User: The target is tRNA adenine(34) deaminase, an enzyme that converts adenosine to inosine in tRNA. The sequence modelled here is: MDHETYMRRCLELAREAGDRGDSPVGSLIVVAGRVVAEASEELPTGGAVTGHAEILAVQRAVDTLGGPDLSGGTLYTTAEPCFMCSYVIRQARIASVVYGRSTPLIGGITSSHPILIAADLDPWRPAPEVIGGVLEEECLALRKRSSGGR
The starting design is a 66-residue minibinder: DEEEEEAEREFRAAMRIVRIMAEEQGFNSRDAIEFLEVVARVTLNPKFARRLREAAREIEEELESQ

Folding the sequences together gives this model.
Amino acid sequence: MDHETYMRRCLELAREAGDRGDSPVGSLIVVAGRVVAEASEELPTGGAVTGHAEILAVQRAVDTLGGPDLSGGTLYTTAEPCFMCSYVIRQARIASVVYGRSTPLIGGITSSHPILIAADLDPWRPAPEVIGGVLEEECLALRKRSSGGR
Amino acid sequence: DEEEEEAEREFRAAMRIVRIMAEEQGFNSRDAIEFLEVVARVTLNPKFARRLREAAREIEEELESQ
């Protein structure tokens, strides 16, 4: 499967979040060619600051695989991961991140705190490979229809 | 030892994230607790996980004492 196919699934998850009144963000994680976790954003309706789709997906992947090592995994998400999500992604040792549209002000690649790619955050583990812009216009369109959130 | 030094180094990095989120997004002590607990679930370093949970408990105790 290619990046666009996985991103279209993330868009479905994002629409589910938007339909609930949450930020329209969807994420999934692929390990060894299998989708091991999917999540849609649970903010603001879920209340927990960690209700970002990326964090929920990481937690679910850890549960599904029975351990915290997501080495070799690829995280797909409709929005650029924020600072917090970027740190969690790196802690889980995810090898690649593919995202749709940028996340202004708090994005972990494009903001003033590029946590996802920072060389000084963890000198023992390389940053993930990052590909942005996959189905970017569709991700942006979904964001524009939403109120609040990222 | 080297594992404890690594755990403390990783802890300083995690607290840098907490500080950034507080400054940029207004994260409070409860938000920090939630973040530290998530990181403790996803790290491969058991000494780091214990350090994170200890810090979360310290923050919670501080909240209860106000």
How does it sit on the target?

Model: It lays two helices and a loop against the target. From helix 1, the binder's Ala14, Ile17, Ile20 and Met21 form an apolar stripe over the target's Phe83, Met84, Tyr87, Ile115 and His113. From helix 2, the binder's Phe35, Val38 and Val39 cover Met84, Tyr87, Val88 and neighbours. The binder's Leu44, in the loop after helix 2, reaches the target's Pro68, Asp69 and Arg93. At the edge, the binder's Glu10 pairs with Arg125 but also lies near Asp122, which carries the same charge. Nothing here is measured: the structures are modelled, and each effect on binding is a computed judgement, taken from how a structure prediction model scored the interface.

User: Start with helix 2. What does Phe35→Tyr do, where the binder faces the target's Met84 and Tyr87?

Model: It is superior to the starting design by the score, so it becomes the current lead. Phe35 packs against the target's Met84 and Tyr87. Tyr35 stays on Met84, shifts to Val88, and its side chain hydrogen-bonds to the backbone of Met84. A likely reason is that tyrosine keeps the aromatic ring while adding a polar group that finds a partner.

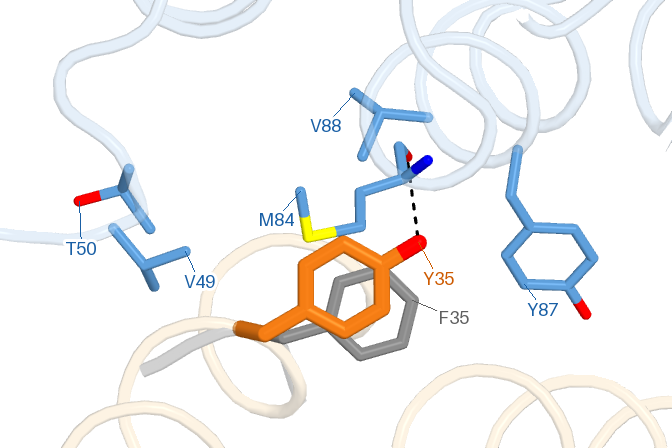
Phe35→Tyr beside target residues Met84, Tyr87 and Val88, with the old side chain in gray, the new one in orange and the target's residues in blue. Each close-up shows one of several predicted models, with close polar atoms joined by dashes; the text goes by what most predictions agree on, which may be fewer bonds.

User: On that lead, what about Glu6→Gln, near the start of helix 1?

Model: This variant is level with the current lead by the score, and the lead stands. Glu6 packs on the target's Trp124 and hydrogen-bonds to it. Gln6 keeps the packing but moves its hydrogen bond to the target's Asp122. The two side chains are close in size and both polar, which may be why little changes.

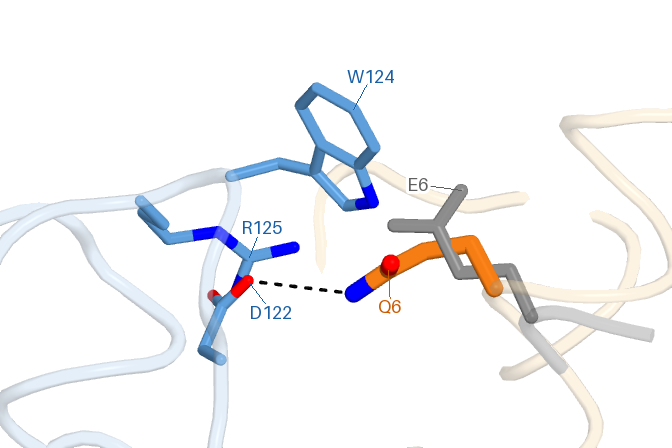
Glu6→Gln near target residues Asp122, Trp124 and Arg125.

User: Three residues along is Arg9. What does Arg9→Glu do?

Model: By the score it neither gains nor loses, so it is not carried forward. Arg9 has no steady contact with the target in the current lead. Glu9 packs on the target's Trp124, while the neighbouring Glu6 loses its hydrogen bond to that same residue. One contact gained against one lost may explain the even result.

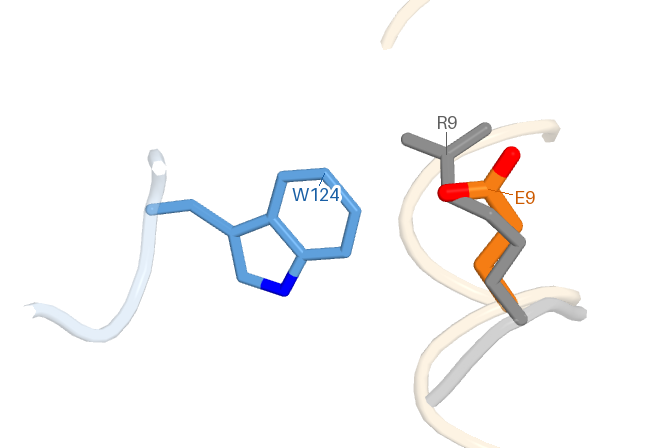
Arg9→Glu near target residue Trp124.

User: And Glu10→Gly, which strips the side chain that lies near the target's Asp122?

Model: The score puts it on a par with the current lead, which stays in place. Glu10's side chain hydrogen-bonds to the target's Tyr87 and Gln91, and its backbone bonds to Tyr87 as well. Gly10 keeps only the backbone bond. Losing the side chain's bonds may be offset by removing a negative charge from beside Asp122.

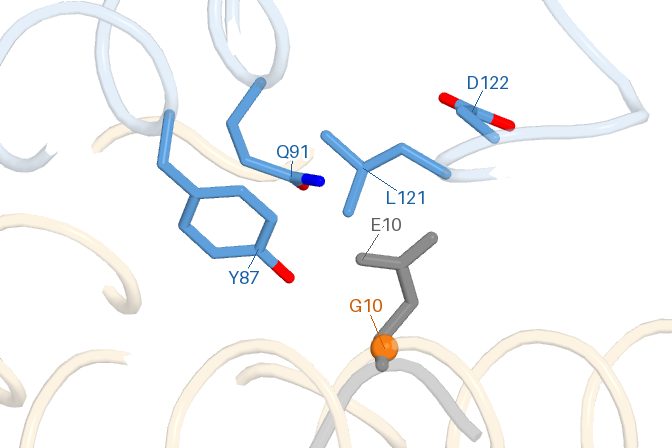
Glu10→Gly near target residues Tyr87, Gln91, Leu121 and Asp122.

User: Further down helix 1, what about Glu24→Gln?

Model: No real difference by the score, and the current lead is kept. Glu24 hydrogen-bonds to the target's His113, whereas Gln24 only grazes it. That bond seems to contribute little to the predicted binding.

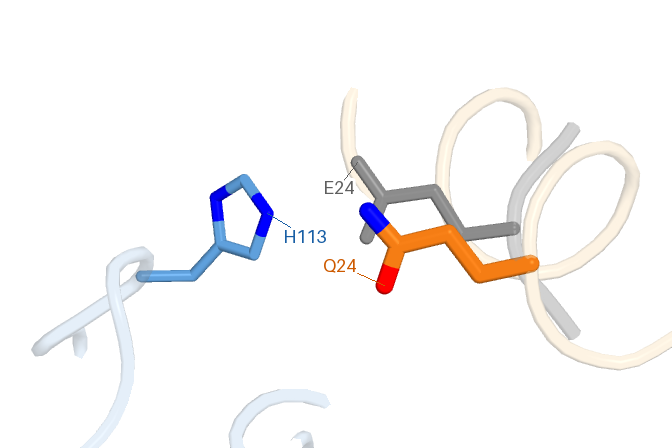
Glu24→Gln near target residue His113.

User: Now two mutations together in helix 1: Glu10→Tyr and Ala14→Lys.

Model: This variant is far inferior to the current lead by the score. Tyr10 packs on and hydrogen-bonds to the target's Gln91, but the backbone bond to Tyr87 is gone. Lys14 still packs on Tyr87 and adds a bond to Gln91. Nearby, the binder's Ala13 comes off Tyr87 and Ile17 off Phe83. Two bulkier side chains may disturb how the helix lies, though the pair cannot be separated to say which matters more.

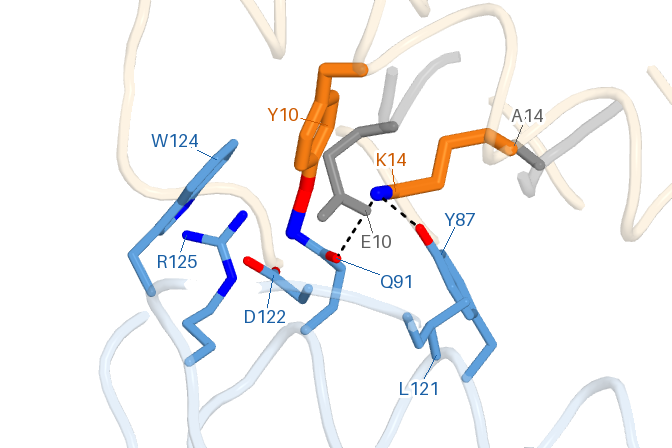
Glu10→Tyr and Ala14→Lys near target residues Tyr87, Gln91, Asp122 and Trp124.

User: Back on helix 2, Glu34→Lys reverses a charge. How does it fare?

Model: It comes out even with the current lead by the score, so the lead is unchanged. Glu34 makes only slight contact with the target's Ala48, Val49 and Thr50, and Lys34 does much the same with Val49 and Thr50. With so little contact either way, the charge probably has little to act on.

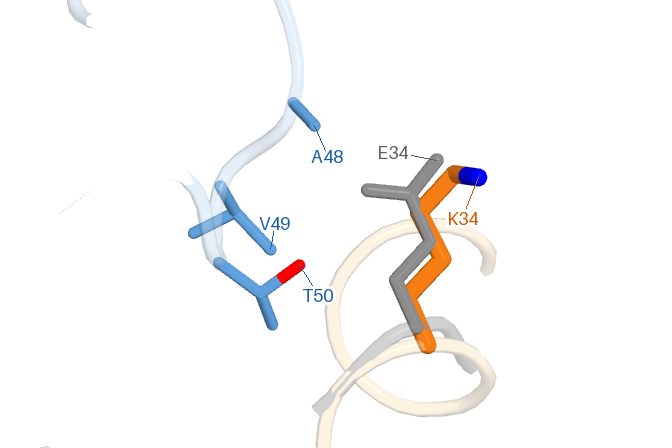
Glu34→Lys near target residues Ala48, Val49 and Thr50.

User: What happens with Ile17→Asn, in the middle of helix 1?

Model: By the score it is inferior by a wide margin, and it is dropped. Ile17 packs on the target's Phe83, Met84 and Tyr87; Asn17 holds on to Tyr87 alone. A polar side chain is probably a poor match for such an apolar patch.

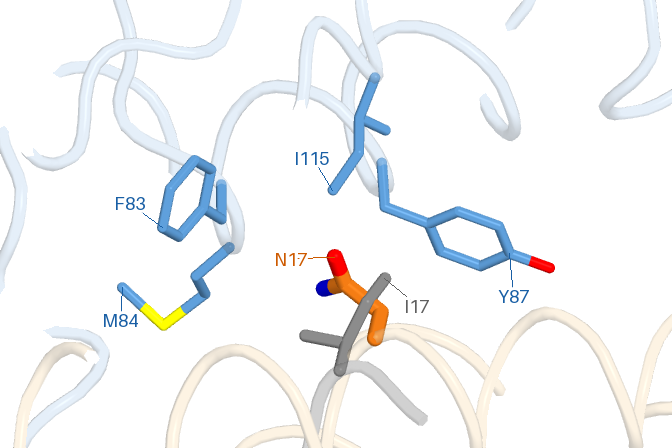
Ile17→Asn near target residues Phe83, Met84, Tyr87 and Ile115.

User: Another pair: Ala14→Met on helix 1 and Leu44→Tyr in the loop.

Model: The pair is inferior to the current lead by the score. Met14 packs on the target's Tyr87, just as Ala14 does. Leu44 packs on the target's Pro68, Asp69 and Arg93, while Tyr44 keeps only Arg93 and adds a hydrogen bond to Arg125. The larger, more polar tyrosine may fit the Pro68 side less well, but the two mutations came together, so neither can be blamed alone.

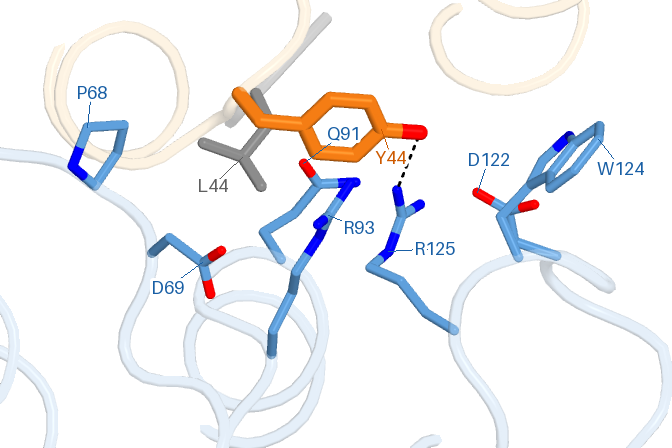
Leu44→Tyr near target residues Pro68, Asp69, Arg93 and Arg125.

User: Glu34 again, this time Glu34→Asp?

Model: The score barely distinguishes it from the current lead, which remains. Asp34, a shorter side chain with the same charge, grazes only the target's Thr50. Since Glu34 makes only slight contact to begin with, there is probably little to lose.

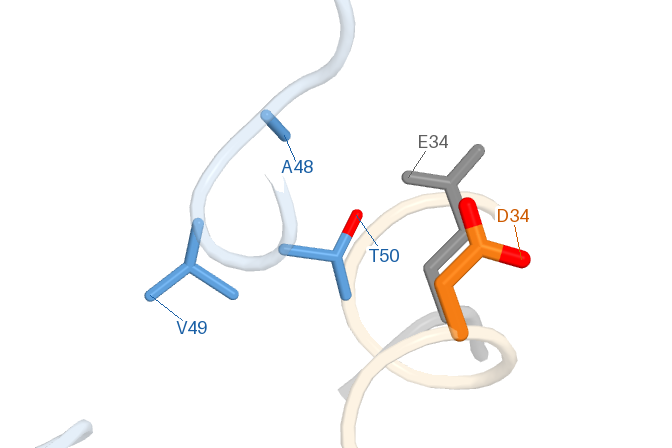
Glu34→Asp near target residues Ala48, Val49 and Thr50.

User: And Ile17→Glu, a charged residue in the middle of helix 1?

Model: It is inferior by the score, so the current lead holds. Glu17 keeps the target's Tyr87, touches Ile115 and gains a hydrogen bond to His113, but gives up Phe83 and Met84. A charge placed among apolar neighbours is the likely cost, and the new bond does not make up for it.

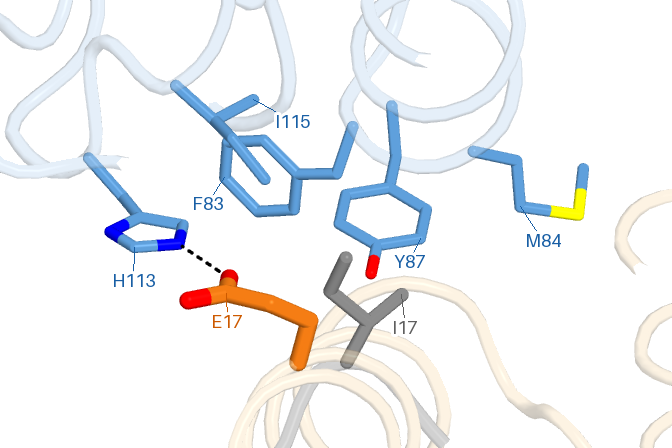
Ile17→Glu near target residues Phe83, Met84, Tyr87, His113 and Ile115.

User: Next, Glu6→Gln together with Glu10→Ser, both in helix 1.

Model: This one is superior by the score and becomes the current lead, now carrying Gln6, Ser10 and Tyr35. Gln6 still packs on the target's Trp124, and Ser10 keeps its backbone bond to Tyr87, though the side-chain bonds of both glutamates are lost. The binder's Arg9 now hydrogen-bonds to the backbone of the target's Asp120 and packs on Pro123, and Ala13 reaches Leu121. Removing two negative charges near Asp122 may ease repulsion. Glu6→Gln alone came out level, and Glu10→Ser was not tried alone, so the credit belongs to the pair.

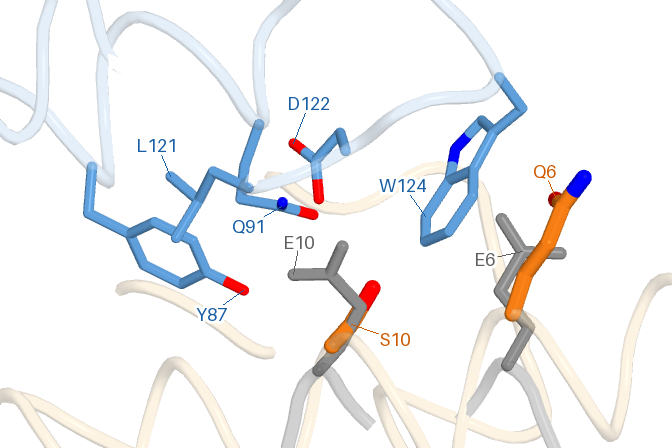
Glu6→Gln and Glu10→Ser near target residues Tyr87, Leu121, Asp122 and Trp124.

User: On this new lead, what does Phe48→Leu do in helix 3?

Model: It matches the current lead by the score and is not adopted. Phe48 packs on the target's Tyr87 and Gln91; the smaller Leu48 hardly reaches either. The binder's Ala14 picks up contact with Tyr87, which may compensate.

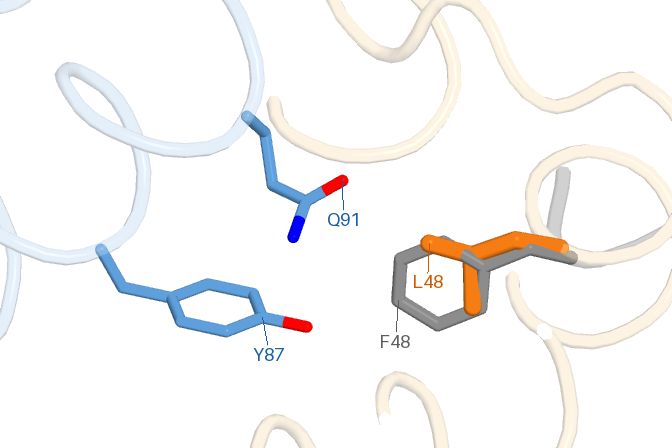
Phe48→Leu near target residues Tyr87 and Gln91.

User: Then Gln25→Met in helix 1 with Leu44→Ile in the loop?

Model: Inferior by the score, and the contacts don't show why. Met25 packs on the target's Phe83 and Ile106 as Gln25 does, and Ile44 keeps Pro68, Asp69 and Arg93. The binder's Val38 loses Val88, but Phe48→Leu brought the same loss without a penalty. Which of the two mutations is responsible stays open.

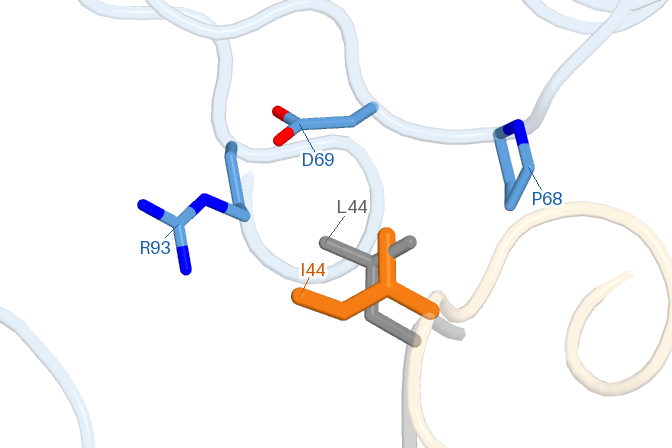
Leu44→Ile near target residues Pro68, Asp69 and Arg93.

User: What if Tyr35→Phe is combined with Phe48→Leu?

Model: That variant is inferior to the current lead by the score. Phe35 packs on the target's Met84, Tyr87 and Val88 but loses the hydrogen bond to the backbone of Met84, while Leu48 again makes little contact. Because Phe48→Leu alone was level, the missing tyrosine bond is the likelier cause.

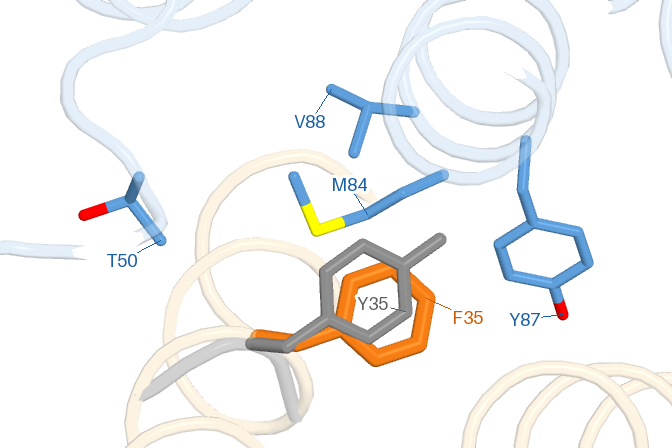
Tyr35→Phe near target residues Met84, Tyr87 and Val88.

User: And Ile17→Val, also with Phe48→Leu?

Model: It ties with the current lead by the score, leaving the lead as it is. Val17 keeps the target's Phe83, Met84 and Tyr87 and loses only Ile115. Valine is smaller but still apolar, which probably explains why the change is tolerated.

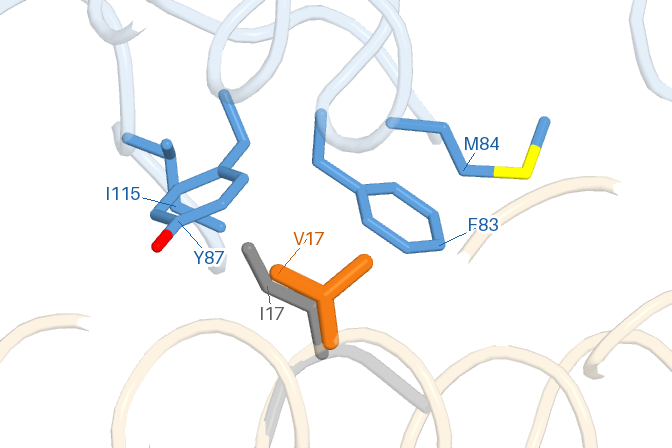
Ile17→Val near target residues Phe83, Met84, Tyr87 and Ile115.

User: What about Tyr35→Gln?

Model: The score rates it far inferior, so the current lead stays. Gln35 packs on the target's Met84 but loses both Val88 and the hydrogen bond to the Met84 backbone. Elsewhere, the binder's Arg9 loses its bond to Asp120 and Ile17 its packing on Phe83. Glutamine is polar but has no aromatic ring, and this spot seems to need both features.

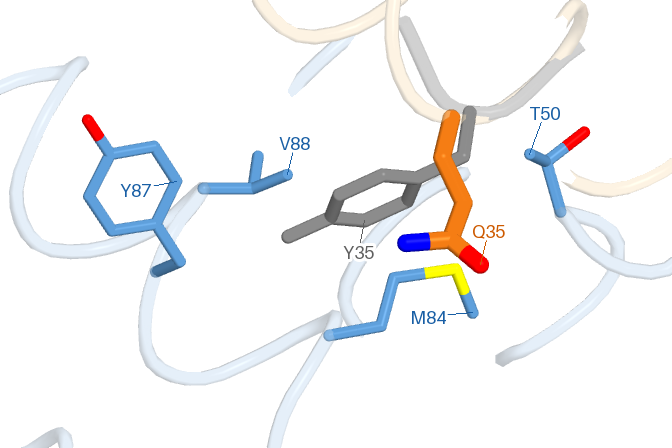
Tyr35→Gln near target residues Thr50, Met84, Tyr87 and Val88.

User: Which design finishes as the best?

Model: The one with Glu6→Gln, Glu10→Ser and Phe35→Tyr, which is superior to the starting design by the score. Its sequence is: DEEEEQAERSFRAAMRIVRIMAEEQGFNSRDAIEYLEVVARVTLNPKFARRLREAAREIEEELESQ

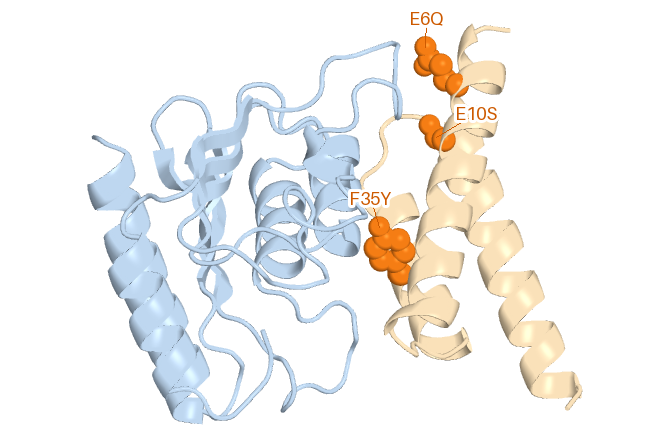
The whole final complex, with the target in pale blue, the binder in pale orange, and the changed side chains at Gln6, Ser10 and Tyr35 as orange spheres.

User: So what does this target want from a binder?

Model: The predictions favor an apolar centre with a few well-placed polar contacts. Position 17 of the binder faces the target's Phe83, Met84 and Tyr87 and needs an apolar side chain: isoleucine serves, valine is tolerated beside Phe48→Leu, and asparagine and glutamate are both costly. Position 35 favors tyrosine, whose ring covers Met84 and Val88 while its side chain bonds to the Met84 backbone. Phenylalanine lacks that bond, and glutamine does much worse.

Near the target's Asp122, the predictions favor fewer negative charges on the binder, at least when positions 6 and 10 change together; either position neutralized alone makes no clear difference. Leucine at position 44 is the safest choice, since both variants that replace it fall behind, though each carries a second mutation. Larger residues at position 14 also appear only in losing pairs, so caution there is reasonable but unproven. Positions 24, 34 and 48 tolerate the changes tried, which leaves them freer for other needs. What to avoid most clearly is a polar or charged side chain at position 17, or the loss of the aromatic ring at position 35.